Researcher: The target is SsrA-binding protein from Photobacterium profundum: MAKKPNKSDNTIAKNRTARHEFAIQDDYEAGLQLQGWEVKAIRNGKVNIAESYVFLRDGEAFISGVTITPLNAASTHVVADPTRTRKLLLNRKEIDKLLGAVNREGQTIVALSMYWKASWVKLKIGTARGKKLHDKRADSKSRDWARDKQRIMKHSTR

The starting design is a 66-residue minibinder: PPSIDEVLALARFIFLRWRSGYEDDEKIEELIRFILRFRRSLSPEERETFQARLRRLLDAIDEAAQ

Here is the predicted structure of the unmutated complex.
Amino acid sequence: MAKKPNKSDNTIAKNRTARHEFAIQDDYEAGLQLQGWEVKAIRNGKVNIAESYVFLRDGEAFISGVTITPLNAASTHVVADPTRTRKLLLNRKEIDKLLGAVNREGQTIVALSMYWKASWVKLKIGTARGKKLHDKRADSKSRDWARDKQRIMKHSTR
Amino acid sequence: PPSIDEVLALARFIFLRWRSGYEDDEKIEELIRFILRFRRSLSPEERETFQARLRRLLDAIDEAAQ
């Protein structure tokens, strides 16, 4: 019986490394504001979400680093930016929770998967913490981190 | 040009991934140079706001690591 797993039949893209790179805390289902060419490209699997991150601005949520590659023969009259920043559709309660995670808890927000829900494109996003290093590299990273912080904070003197 | 919110979100994403062992040092160098260049492009008021928020971001990352 040569059957593929069924749970991803509506899946457009997965972030296959996110749970290795981060400790995922909470997840949310967001809408994604798309242009017509993006919808066509998504139907052909031209999507990468692995380098994406969410930011919040003026009570709204946006995602950067999502690559949607235009189809060949796309109209020459359409300006198709593969990596444009896109608006996420979330309610106010969800936005407030995300703000708390970022501002109070030092978390980032990453895309976990993109999928169809009926005729709509949805994006599962997750609040994420860094994982602890459990080997000798931790000492080297601590030293490098202290130096890097000093470099970016010291600049502010005339 | 990106907003302060977007730049801080990028910084948080890259720094957390790097501290978890899943980002290389060259990317961190590129990010630091970008942050410094971005800060220089801001007005004095925006620069002060950016600096304060960046400090809070770095402190939050340190607290989460303890």

How does it sit?

Modeller: All structures and binding outcomes here are computed estimates, not measurements. The binder's first helix sets F13 against target F22, Y53 and V110. Its second and third helices meet the target helix carrying W145, K149 and I152.

Researcher: The first round is R17→H/A60→L/D62→V. Binder R17 forms salt bridges with target E21 and E51, A60 grazes G106, and D62 bonds to W145 and K149. How would you classify it?

Modeller: Affinity-reducing, by prediction. H17 hydrogen-bonds to target E21, L60 meets G106 and V62 rests against K149. The lost salt bridges may outweigh the added packing.

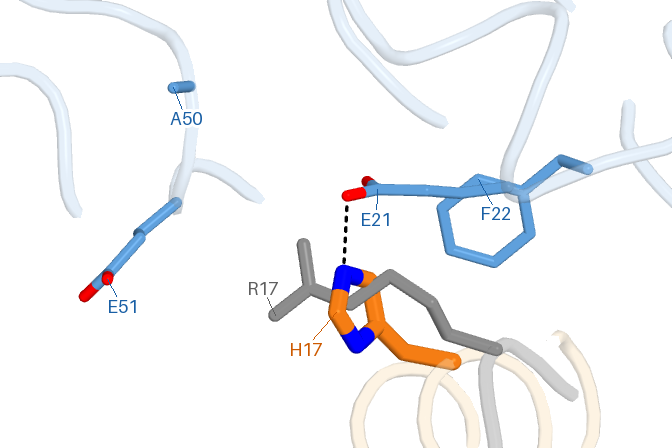
R17→H is shown with the old side chain gray, the new one orange, and target E21, F22 and E51 blue. The close-ups each come from a single predicted structure, whose polar contacts are dashed; the text follows the consensus of the predictions, so the two can differ.

Researcher: Binder loop residue Y22 touches target H20 and E21, D25 pairs with K141, and R39 bonds to I152's backbone. Does Y22→H/D25→Q/R39→T improve binding?

Modeller: No, it's predicted to be roughly neutral. H22 keeps the same neighbours, T39 touches target H155, and Q25 hydrogen-bonds to D148, perhaps offsetting the lost bonds.

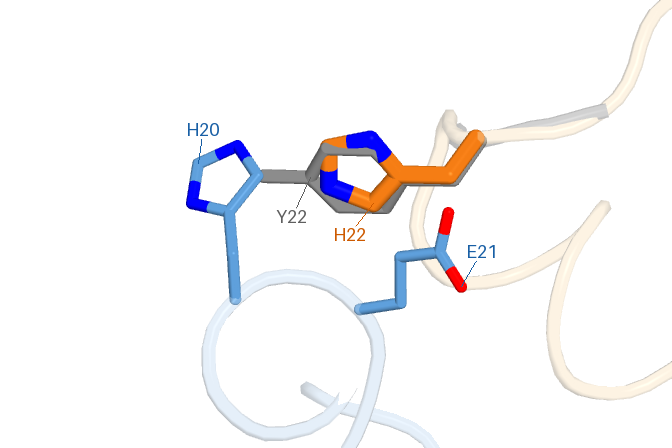
Y22→H is shown beside target H20 and E21.

Researcher: Binder W18 lies against target K141, D144 and W145, S20 bonds to K131's backbone, and L36 and R39 touch H155. Is W18→Y/S20→R/L36→Q/R39→M predicted to bind more strongly?

Modeller: No, far more weakly. Y18 retains only target K141, while R20 loses the backbone bond and brings positive charge beside K131 and K132. Either could hurt.

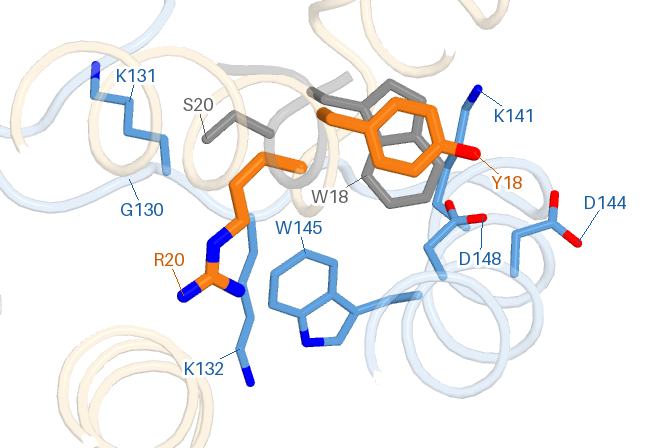
S20→R and W18→Y are shown with target K131, K132, K141, D144 and W145.

Researcher: R17→Y/I28→H/R39→S/A60→I replaces the binder's salt-bridging R17 and backbone-bonding R39, plus I28 and A60, which skim target D148 and G106. How does it classify?

Modeller: As strongly affinity-reducing in the prediction. No reliable placement emerges, so contacts cannot explain it. The starting design remains the current lead.

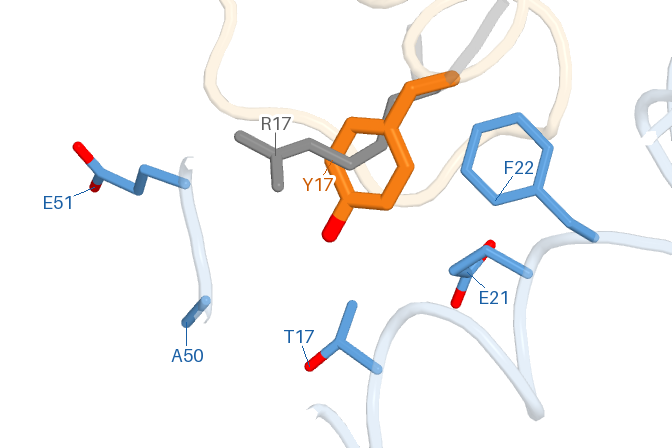
R17→Y is shown with target E21, F22 and E51.

Researcher: In the binder's first helix, L16 touches target Q107 and T108, and R19 touches W145. In its third, D62 pairs with K149. Does L16→I/R19→L/D62→E improve binding?

Modeller: Yes, predicted binding improves, making this the current lead. I16 adds target F22, L19 stays on W145, and E62 lies against W145 while keeping the salt bridge. Isoleucine's branching or glutamate's reach may fit better, but neither is isolated.

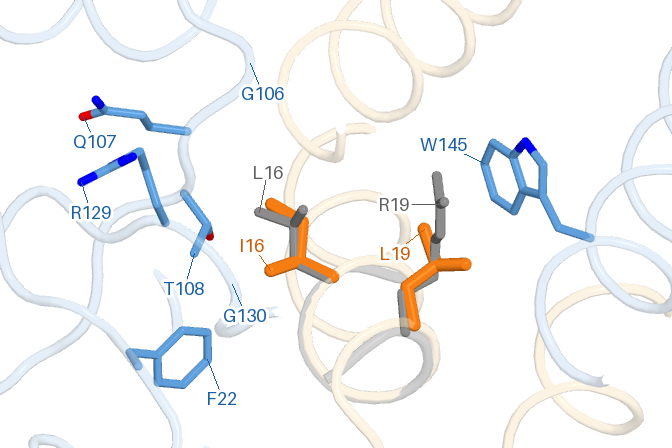
L16→I and R19→L are shown with target F22, Q107, T108 and W145.

Researcher: Binder W18 and E62 both touch target W145, S20 bonds to K131, and Y22 meets H20 and E21. Is W18→Y/S20→R/Y22→F/E62→D expected to bind more strongly?

Modeller: No, much more weakly. F22 reaches target L133 and H134, and D62 holds K149. However, Y18 again keeps only K141, and R20 approaches K132, suggesting poorer packing plus charge repulsion.

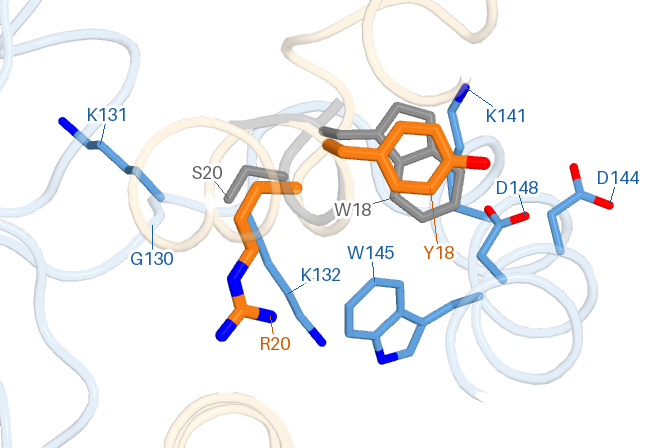
W18→Y and S20→R are shown near target K132, K141, D144 and W145.

Researcher: Classify S3→P/L19→R/I28→H/L58→M. Binder S3 touches target R57, L19 touches W145, I28 grazes D148, and third-helix L58 meets W145, K149 and M153.

Modeller: Slightly affinity-enhancing as modelled, and it becomes the current lead. P3 and the restored R19 keep those partners, H28 hydrogen-bonds to target D148, and M58 trades M153 for I152. A polar partner for the aspartate and methionine's flexibility may both help.

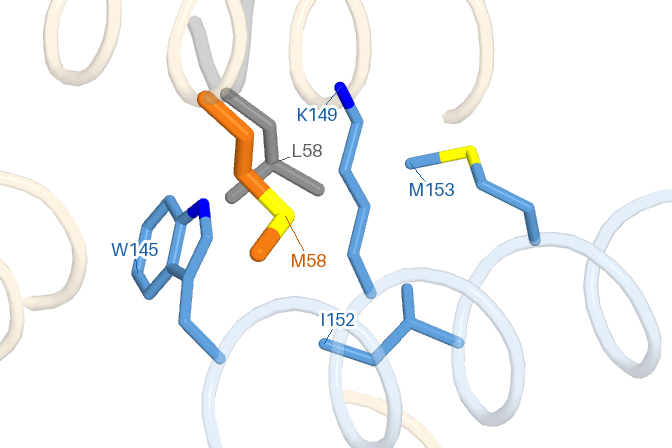
L58→M is shown among target W145, K149, I152 and M153.

Researcher: Binder A9 sits on target Y53 and F55, W18 spans K141, D144 and W145, T49 has no lasting contact, and A65 brushes K132. Does A9→G/W18→F/T49→E/A65→H improve binding?

Modeller: No, computed binding is about the same. G9 gives up most of its contact and F18 loses target W145, while H65 gains G130. Gains and losses may cancel.

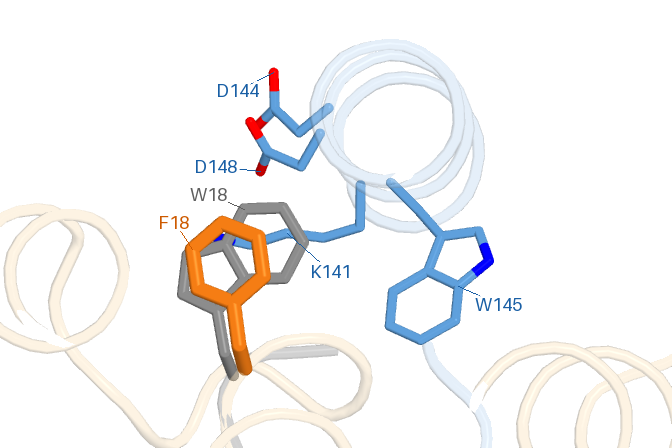
W18→F is shown with target K141, D144, W145 and D148.

Researcher: Binder P3 touches target R57, W18 lies along the W145 helix, and Y22 meets H20 and E21. Is P3→S/W18→Y/Y22→E predicted to bind more strongly?

Modeller: No, far more weakly, although Y18 hydrogen-bonds to target K141 and D144. E22 puts negative charge beside target E21, a plausible penalty. Every Y18 variant so far also fares badly, though always alongside other mutations.

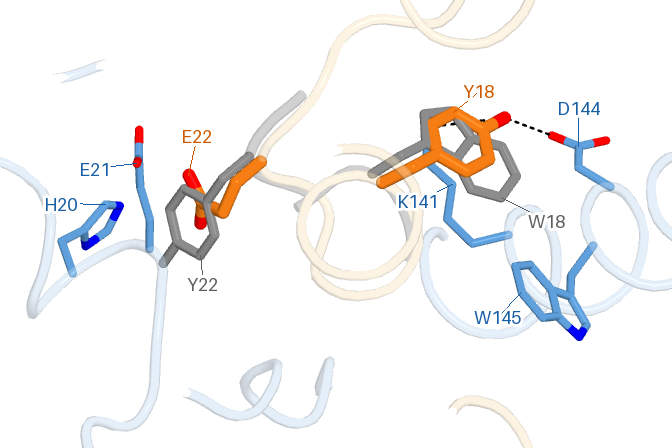
W18→Y and Y22→E are shown with target H20, E21, K141 and D144.

Researcher: How does Y22→H/R55→L/D59→E classify? Binder Y22 adjoins target H20 and E21, while on the third helix R55 touches M153 and D59 pairs with K149.

Modeller: Neutral, by prediction. H22 bonds to target K131's backbone and L55 spreads across K149, I152 and M153, but E59 loses the salt bridge, possibly cancelling those gains.

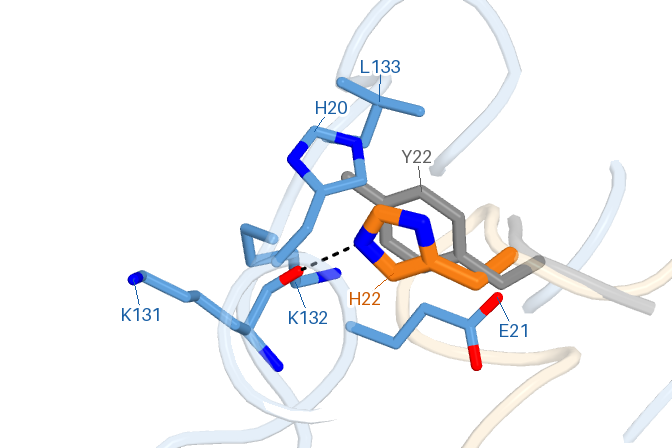
Y22→H is shown with target H20, E21, K131 and L133.

Researcher: Binder W18 and Y22 have the same contacts as before, and Q51 touches target S156. Does W18→F/Y22→H/Q51→M improve binding?

Modeller: No, it makes predicted binding worse. M51 reaches target I152 and M153, and H22 bonds to K131, but F18 touches only K141. Reduced packing may matter, though F18 and H22 each appear in neutral variants, so M51 or the combination could be responsible.

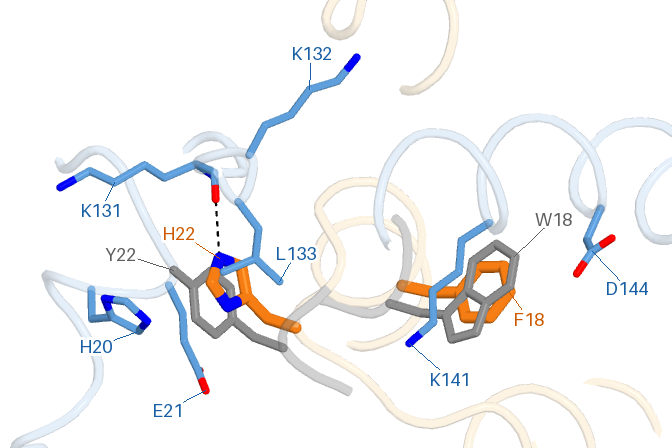
Y22→H and W18→F are shown with target E21, K131, L133, K141 and D144.

Researcher: Binder A9 rests on target Y53 and F55, Y22 meets H20 and E21, R40 has no regular partner, and A60 skims G106. Is A9→G/Y22→H/R40→D/A60→L predicted to bind more strongly?

Modeller: Yes, and it becomes the current lead. L60 settles against target G106, H22 keeps E21, and D40 only brushes S156. Tiny G9 may let the helix approach, since binder E6 gains a backbone hydrogen bond to target Y53. Yet G9, H22 and L60 all occur in unimproved variants, so credit is uncertain.

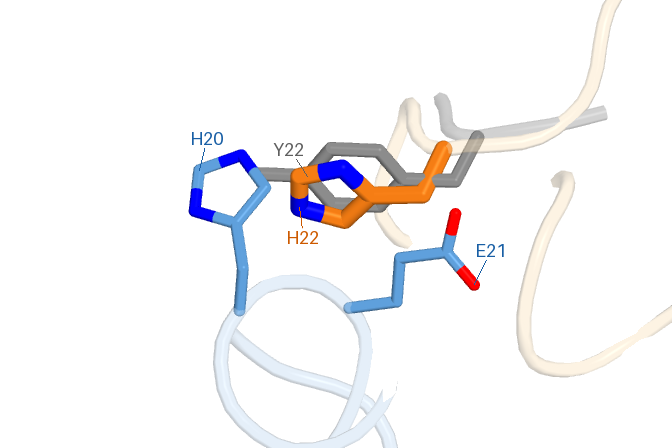
Y22→H is shown next to target H20 and E21.

Researcher: Classify G9→Y/F15→V/E23→R/Q51→W. Binder G9 grazes target Y53 and F55, F15 touches W145, E23 sits near E51, and Q51 bonds to the backbone of I152 and M153.

Modeller: Sharply affinity-reducing in the prediction, with no trustworthy bound arrangement. Crowding at binder positions 9 and 51 is conceivable, but there are no contacts to confirm it.

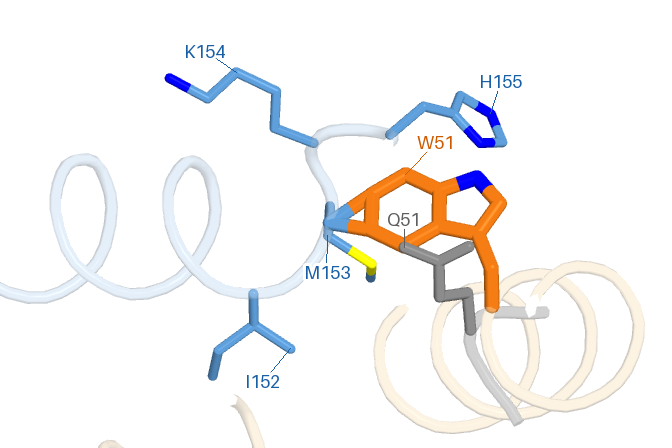
Q51→W is shown with target I152, M153, K154 and H155.

Researcher: Binder L10 touches target Y53, R12 touches V102, and R55 touches M153. Does L10→R/R12→Q/R55→L improve binding?

Modeller: No, modelled binding worsens. R10 stays on target Y53, Q12 bonds to the backbone of V102 and Q107, and L55 packs more widely, but binder E6 loses its bond to Y53. Since L55 appears in a neutral variant, suspicion leans toward the first helix, where leucine may suit the aromatic surface better.

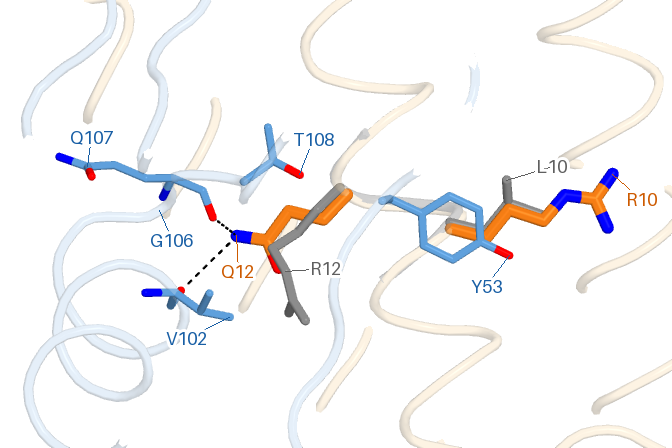
R12→Q and L10→R are shown with target Y53, V102 and Q107.

Researcher: Which design is best overall?

Modeller: The current lead, predicted to bind far better than the start. It carries S3→P/A9→G/L16→I/Y22→H/I28→H/R40→D/L58→M/A60→L/D62→E and has a confidently modelled interface. Its sequence is: PPPIDEVLGLARFIFIRWRSGHEDDEKHEELIRFILRFRDSLSPEERETFQARLRRLMDLIEEAAQ

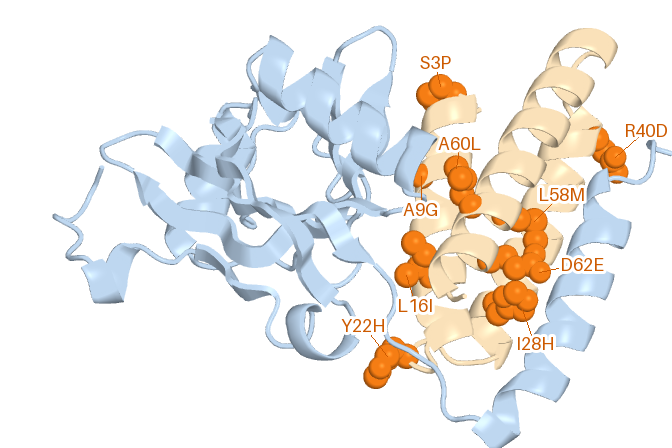
The final complex shows the target pale blue and the binder pale orange, with side chains differing from the start as orange spheres.

Researcher: What does this target want from a binder?

Modeller: The predictions favor two hydrophobic patches, although no mutation is tested alone. Binder L10, F13 and I16 cover the surface around target Y53 and F22. Binder F15, I35, L54, M58 and I61 cover target W145 and I152, with the large aromatic W18 alongside on K141 and D144.

Around these, they favor complementary polar groups: binder R17 for target E21 and E51, acids at binder 25, 59 and 62 for target K141 and K149, and binder H28 for target D148. Binder R39 and Q51 offer hydrogen bonds to the backbone around target I152.

They argue against replacing binder R17, and against tyrosine at 18, arginine at 20 beside the target's lysines, or glutamate at 22 beside target E21. More tentatively, they discourage bulky aromatics at binder 9 and 51, and a charge at 10.